Interviewer: The target is a winged helix-turn-helix transcriptional regulator from an Acidobacteriota bacterium: MRQHRLDELFKAVSDPTRLRLLNLLRLGSICVCELHAVLRISQPTASRHLAALRHAGLVEDCRSGNRIIYSLVASGTPQIEGLFELLDKCCPQDEVMREDLVRLKEAVRNGTCRLDPYPPGREYPDLENASLAEGTL

The starting binder is an antibody Fv, numbered sequentially along each chain: VH: EVQLVESGGGLVQPGGSLRLSCAASGFTDGYGGYHWVRQAPGKGLEWVASILTNNGRKYYADSVKGRFTISADTSKNTAYLQMNSLRAEDTAVYYCARSRFLFPFAYWGQGTLVTVSS VL: DIQMTQSPSSLSASVGDRVTITCRASQSIIIELAWYQQKPGKAPKLLIYSDDKLYSGVPSRFSGSRSGTDFTLTISSLQPEDFATYYCQQELFIPNTFGQGTKVEIK

Predicted structure:
Amino acid sequence: MRQHRLDELFKAVSDPTRLRLLNLLRLGSICVCELHAVLRISQPTASRHLAALRHAGLVEDCRSGNRIIYSLVASGTPQIEGLFELLDKCCPQDEVMREDLVRLKEAVRNGTCRLDPYPPGREYPDLENASLAEGTL
Amino acid sequence: EVQLVESGGGLVQPGGSLRLSCAASGFTDGYGGYHWVRQAPGKGLEWVASILTNNGRKYYADSVKGRFTISADTSKNTAYLQMNSLRAEDTAVYYCARSRFLFPFAYWGQGTLVTVSS
Amino acid sequence: DIQMTQSPSSLSASVGDRVTITCRASQSIIIELAWYQQKPGKAPKLLIYSDDKLYSGVPSRFSGSRSGTDFTLTISSLQPEDFATYYCQQELFIPNTFGQGTKVEIK
């Protein structure tokens, strides 16, 4: 069980660079090598912020060959899900974050960035339907 | 070539359940999302649910929250819509759509009819 | 939520006419818009994305534009195959409702 004190989550997202990273990851899983290029920040800076987000339970990573691919956690606590809903509503209205999304879209369209579906073969089961909704307890 | 095929539609009584499937082929990567959009007879398009396949995030229209559940199996390139507690107003053709991002919906299946009546 | 209101709800026009369909957003916030065409008994087809960009294979007689919260789909010279219903959809990062549709009938 992950522990997510609300103040720890707000500290994790109170950094402009971490918000920009989360905004890109809303669109899909992305290698750190491409995240830093889209945001126009150094790869060591991106990696440091991604490690902080991972520690806070907001992102997860997976290796695919030589690439380290980051994504938003798939099933977070109510606090994490609420935070992601807030980002969905607010980030597109921020000028810097909107420009980040434009650069990501262009990079994917012209083939210079791969949005990975990854980790490959991951299942996203309906846990609500499988364990609780049918009254099998 | 991209192709989406829906299945699982049919006739069901109010309060019943159905599970729709959307089988995708021709995609070289798993980026983007699966979407369900429905259209009641003689009516417009209504977005129902979406799943972003690379992180598993799910989104629902208010009209179906708590009753419908979207899921995906990326190893089979297939999405599902579990529909519970069905009502007459859920009667529609259900389209599956896909996108490179959350939108726009660039790829569509041909739809599967769901009829909810006594 | 952002509501998209289309006008007109239906129209009749002749082959060769210039046809204009409007979609208005309920709030003055930044959105992008997509347009879809749907023929009877068929799935929708993407025409325009990001307000004014033609999707692959779409004829150049279709164009999109925006002014503030007003978005416009224009068919510069209506063809017989353009008989269809047209829908707008706002492109926020959480999918939202479609406009209610505009039915174009060819006289």

Where does it sit?

Designer: I'll mark binder residues VH or VL, so unmarked ones are the target's. CDR-H2 lies across L25 to S29 and reaches E81, F84 and D88. CDR-H3 meets L27, K105 and V108, while VL touches P92, R98 and K105. VH also contacts a stretch from L115 to D126. These complexes are models, and every binding outcome is predicted from them rather than measured.

Interviewer: What does VH Y31F+N54T do? VH Y31, in CDR-H1, hydrogen-bonds to the backbone of S29, L115 and D116 and rests against L115 to P117. VH N54, in CDR-H2, touches G28 and bonds to S29.

Designer: Predicted affinity is essentially unchanged, so the start remains the working design. The pose shifts, VH F31 has no lasting contact, and VH T54 bonds through its backbone to S29 and Y124. The tyrosine's contacts may be dispensable, or the replacements may offset each other.

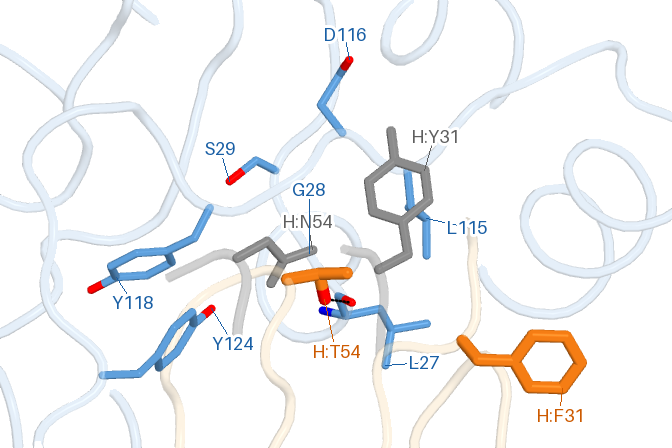
VH Y31F+N54T near S29, L115, D116 and Y124, with old side chains gray, new ones orange and target residues blue. Here and below, any dashes link polar atoms that lie close in one sampled model; the description keeps to bonds found in a majority of the models.

Interviewer: And VH L52F+G56V, both in CDR-H2? The leucine sits against L27, and the glycine grazes A74 and Y124.

Designer: Computed binding goes down sharply, and there is no reliable pose to inspect. Both replacements add bulk, and valine restricts the backbone, so either might disturb the loop.

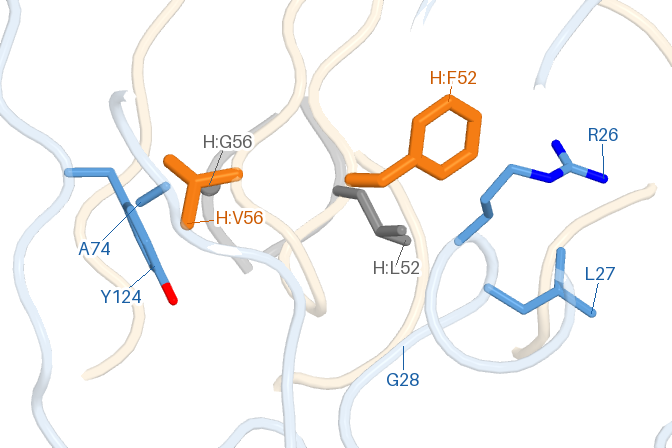
VH L52F+G56V with R26, L27, A74 and Y124.

Interviewer: What about VH L52M alone, at that same L27 contact?

Designer: It is a poorer predicted binder. Methionine only brushes L27, and the binder moves, losing CDR-H2 hydrogen bonds to L25, Y124 and P125 despite new VL contacts with K105 and R109. Leucine's compact, branched shape probably seats the loop better than a flexible chain.

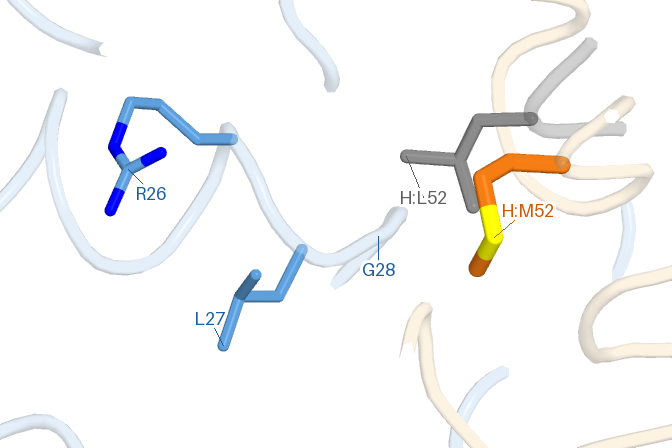
VH L52M beside R26, L27 and G28.

Interviewer: In CDR-H3, VH F101 lies against L27, K105, V108 and L115. How does VH F101Y fare?

Designer: Predicted affinity increases, and this becomes the working design. The tyrosine keeps only V108, but in the shifted pose VL E91 gains a salt bridge to K105, while VH gives up contacts with L72, P125 and D126. The added hydroxyl may favor this new seating, though it has no evident bonding partner.

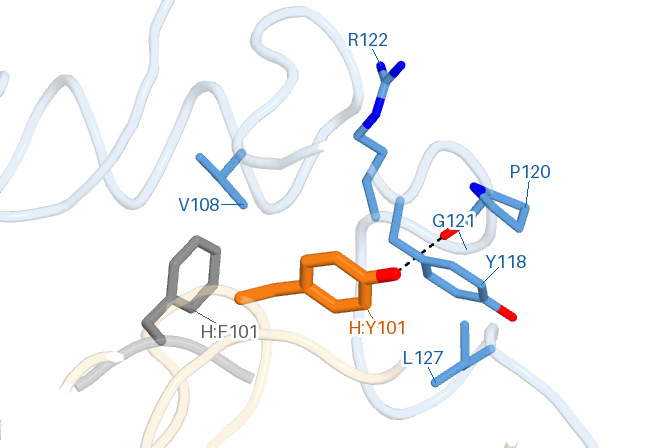
VH F101Y with V108, Y118 and nearby target residues.

Interviewer: Now take VH L52W with VL I29W. VH L52 currently skims R26 and L27, and VL I29, in CDR-L1, leans on Q93.

Designer: Computed binding drops steeply. VH W52 bonds to the L27 backbone and VL W29 covers P92, Q93 and R98, but the pose changes and VH R57 leaves F84. The large rings may gain local contacts at the expense of the overall fit.

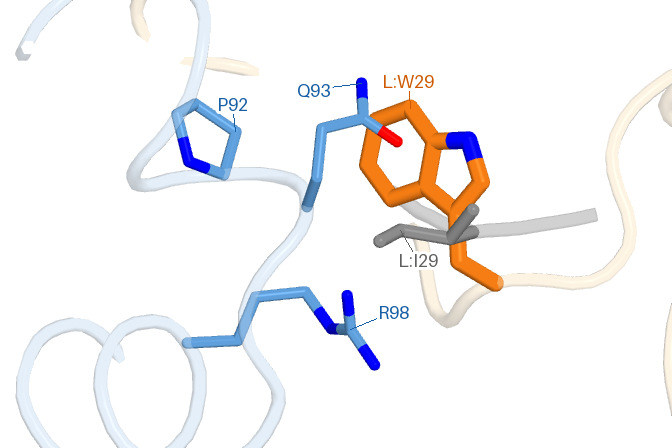
VL I29W beside P92, Q93 and R98.

Interviewer: What happens with VH Y31P and VL L92R? The tyrosine now rests on L115 and Y118, and the CDR-L3 leucine lightly touches L101, V102 and K105.

Designer: That is a much poorer predicted binder, with no dependable pose. Proline could distort CDR-H1, and arginine would bring positive charge near K105. Either could be responsible.

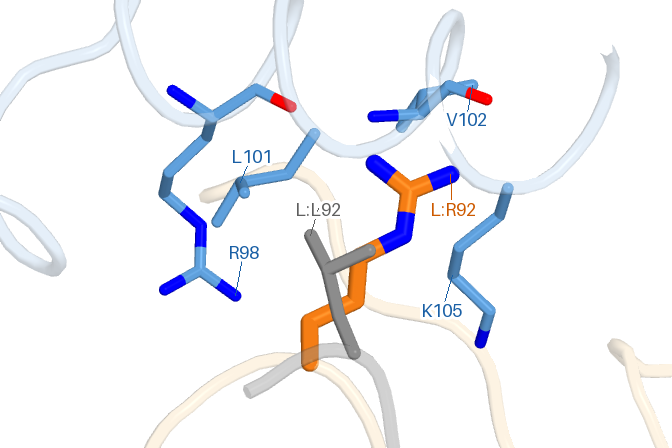
VL L92R with R98, L101, V102 and K105.

Interviewer: Consider VH N54S+A106D. The asparagine now just grazes L27 to S29, and the CDR-H3 alanine has no consistent target contact.

Designer: Computed binding goes up, so both enter the working design. The pose adjusts, and VH S54 bonds to S29 through its own backbone and also bonds to the S29 backbone. A small hydroxyl side chain plausibly fits close to this target loop. VH D106 makes no lasting contact, but it could act indirectly, so I can't divide the credit.

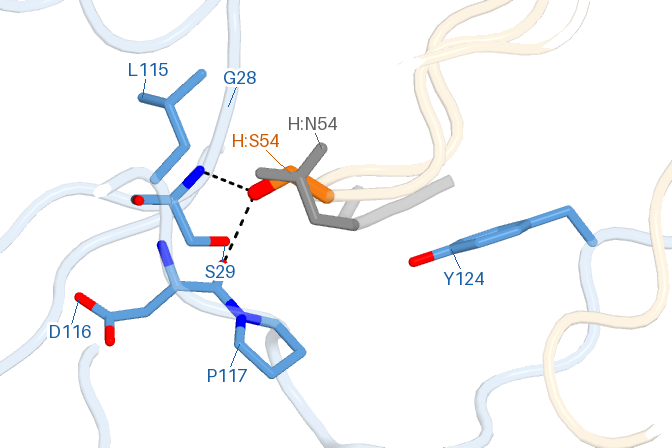
VH N54S with G28, S29, L115 and Y124.

Interviewer: VH G30, in CDR-H1, has no regular partner on the target. What does VH G30S give?

Designer: Predicted affinity holds about level, and the glycine stays. Serine only skims P117 and Y118, apparently too lightly to matter.

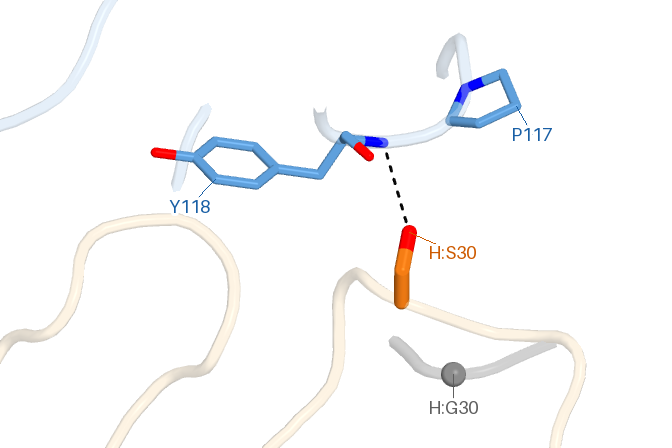
VH G30S near P117 and Y118.

Interviewer: How about VH L102E? This CDR-H3 leucine nestles among L27, L104, K105 and V108, and its backbone bonds to R109.

Designer: Predicted affinity decreases greatly, and the model finds no convincing pose. Nearby K105 and R109 might seem to invite an acid, but the side chain occupies a largely hydrophobic patch. Burying a carboxylate there probably costs more than the charges repay.

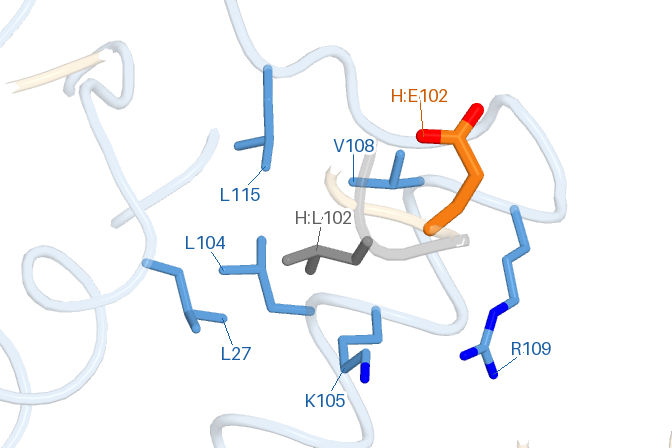
VH L102E among L27, L104, K105, V108 and R109.

Interviewer: And VL Y49W, where the framework tyrosine makes only glancing contact with R109?

Designer: Computed binding goes down. Tryptophan finds no stable partner, the binder shifts, and VH L102 loses its packing against L27 and K105. The bigger ring may unsettle the neighboring CDR-H3.

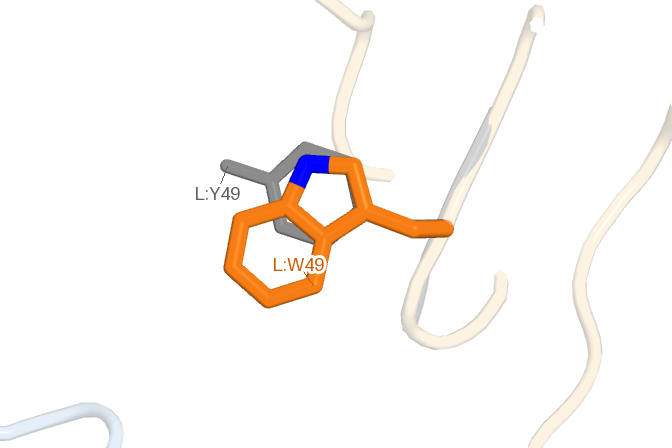
VL Y49W, with no target residue close enough to be drawn.

Interviewer: Within CDR-H3, what about VH F103V+P104L? The phenylalanine lies against R109, which the proline just reaches.

Designer: The result is a poorer predicted binder. Valine merely brushes K105, leucine makes no persistent contact, and R109 loses its salt bridge to VL E32 and hydrogen bond to VL S50. The ring may hold the arginine in place, or the proline may shape the loop that does.

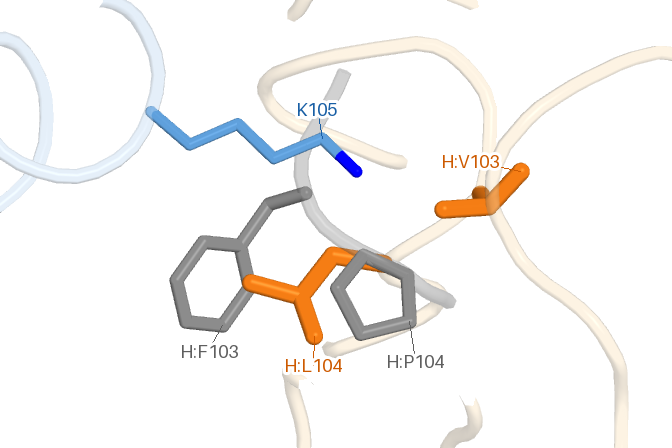
VH F103V+P104L near K105.

Interviewer: Suppose we pair VH L52N with VL E91F. The leucine lightly touches R26, L27 and Y124. The CDR-L3 glutamate forms salt bridges with K105 and R109, plus a backbone bond to K105.

Designer: There is a large fall in predicted affinity, with no trustworthy pose. Phenylalanine cannot pair with those positive charges, and asparagine is a polar neighbor for L27. Both are plausible causes.

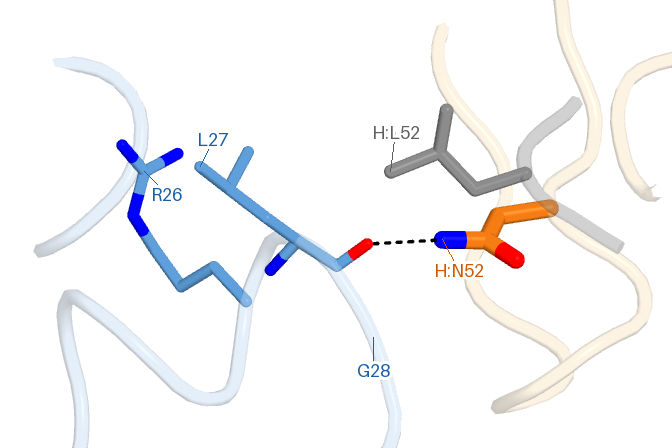
VH L52N beside R26, L27 and G28.

Interviewer: VH R57, in CDR-H2, lies along L72 and F84 and forms a salt bridge with E81. What comes of VH R57S?

Designer: Computed binding goes far down, and no pose is credible. Arginine offers both a long chain for packing and a charged tip for this acidic helix. Serine supplies neither, which likely explains the loss.

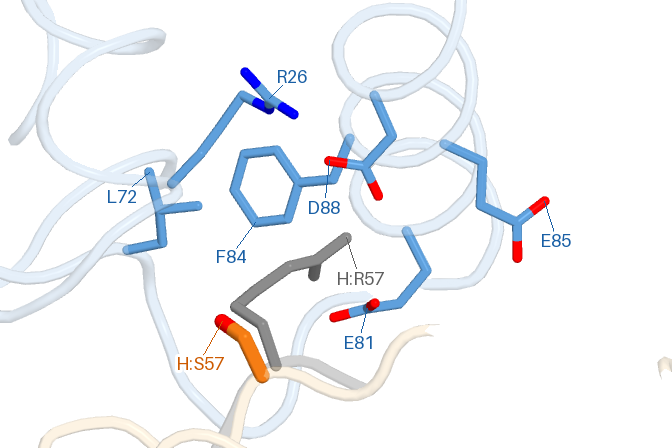
VH R57S with L72, E81, F84 and D88.

Interviewer: How does VH Y31R+F103W compare? At this point the tyrosine rests on P117, and the phenylalanine on R109.

Designer: Predicted affinity decreases. VH R31 still lies against P117, while VH W103 contacts L27 and K105 instead of R109. In the altered pose VH L102 loses K105, so tryptophan may be crowding its neighbor, although the pair doesn't isolate that.

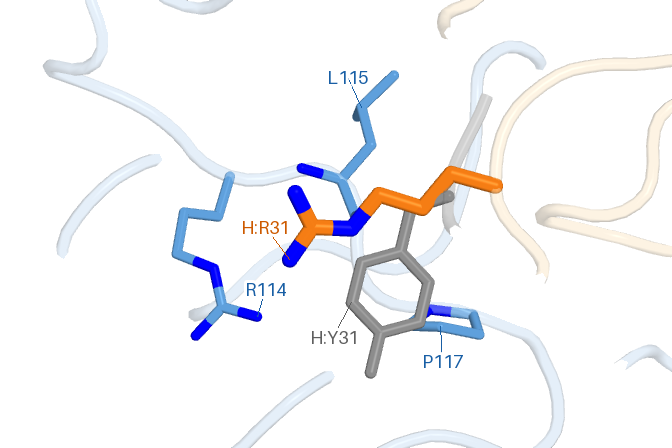
VH Y31R near R114, L115 and P117.

Interviewer: And VL I29V, with the isoleucine now against R98?

Designer: Computed binding is about the same, and the working design stands. Valine keeps the R98 contact, so the missing methyl group seems unimportant. The salt bridge from VL E32 to R109 disappears without an apparent cost.

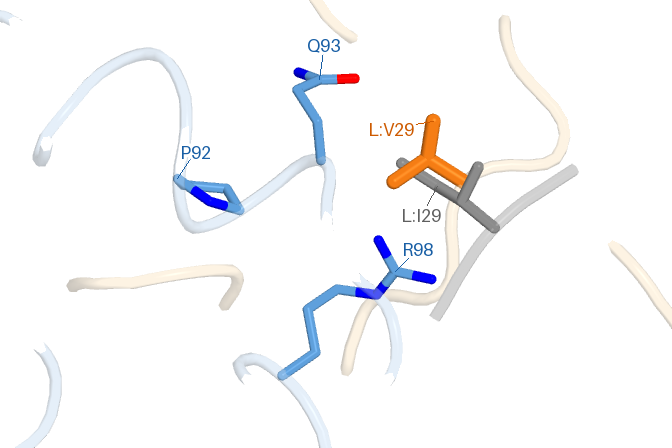
VL I29V beside P92, Q93 and R98.

Interviewer: What about VH Y31R with VL I29L, again starting from those P117 and R98 contacts?

Designer: This is a better predicted binder and becomes the working design. VH R31 now bonds to the S29 backbone and forms a salt bridge with E34. VL L29 only grazes P92, Q93 and R98, but VL L92 gains packing on P92, VL F93 on L27, and VH S54 on S29. The charge pair is an attractive explanation, yet the same arginine didn't form it alongside VH F103W, and neither replacement appears alone.

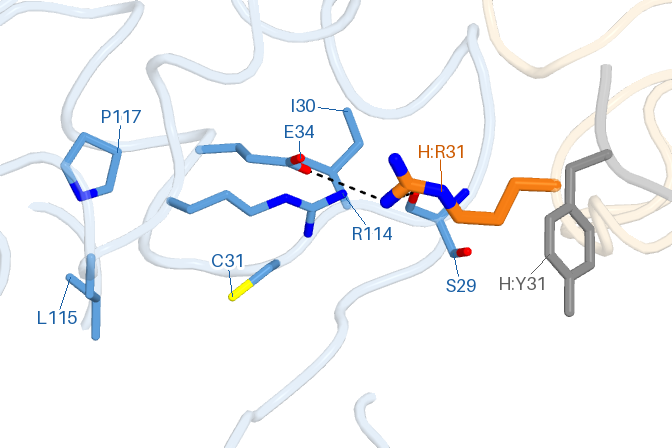
VH Y31R with S29, E34, L115 and P117.

Interviewer: Which design comes out best overall?

Designer: That one, carrying VH Y31R+N54S+F101Y+A106D and VL I29L. Its modeled interface is confident, and its predicted affinity is far above the start's: VH: EVQLVESGGGLVQPGGSLRLSCAASGFTDGRGGYHWVRQAPGKGLEWVASILTSNGRKYYADSVKGRFTISADTSKNTAYLQMNSLRAEDTAVYYCARSRYLFPFDYWGQGTLVTVSS VL: DIQMTQSPSSLSASVGDRVTITCRASQSLIIELAWYQQKPGKAPKLLIYSDDKLYSGVPSRFSGSRSGTDFTLTISSLQPEDFATYYCQQELFIPNTFGQGTKVEIK

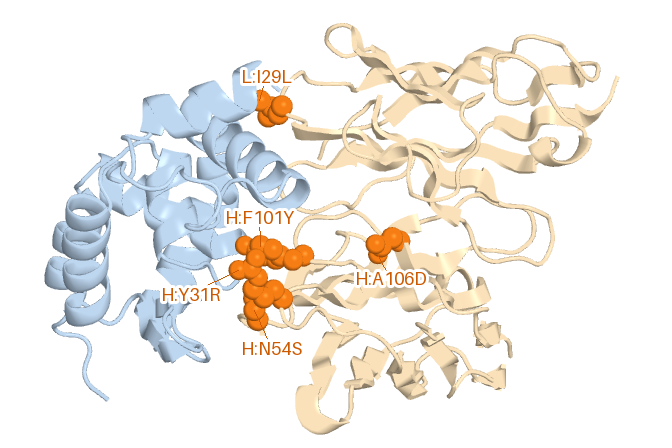
The whole final complex, with the target pale blue, the binder pale orange and side chains that differ from the start as orange spheres.

Interviewer: So what does this target want from a binder?

Designer: The predictions favor a hydrophobic center flanked by complementary charges. The clearest cases are leucine at VH 102, among L27, L104, K105 and V108, and arginine at VH 57, which lies on F84 and pairs with E81 and D88. They also favor leucine at VH 52 against L27, tyrosine at VH 101 against V108, and tyrosine at VL 49 against R109.

Support is less direct where replacements come in pairs. There the models favor serine at VH 54 by S29, arginine at VH 31 facing E34, phenylalanine at VH 103 against R109, glutamate at VL 91 facing K105, and a modest aliphatic side chain at VL 29.

They argue against putting charge at VH 102, cutting VH 57 down to serine, or adding bulk around the interface. Every design with a new tryptophan is a poorer predicted binder, even when that ring makes extra contacts.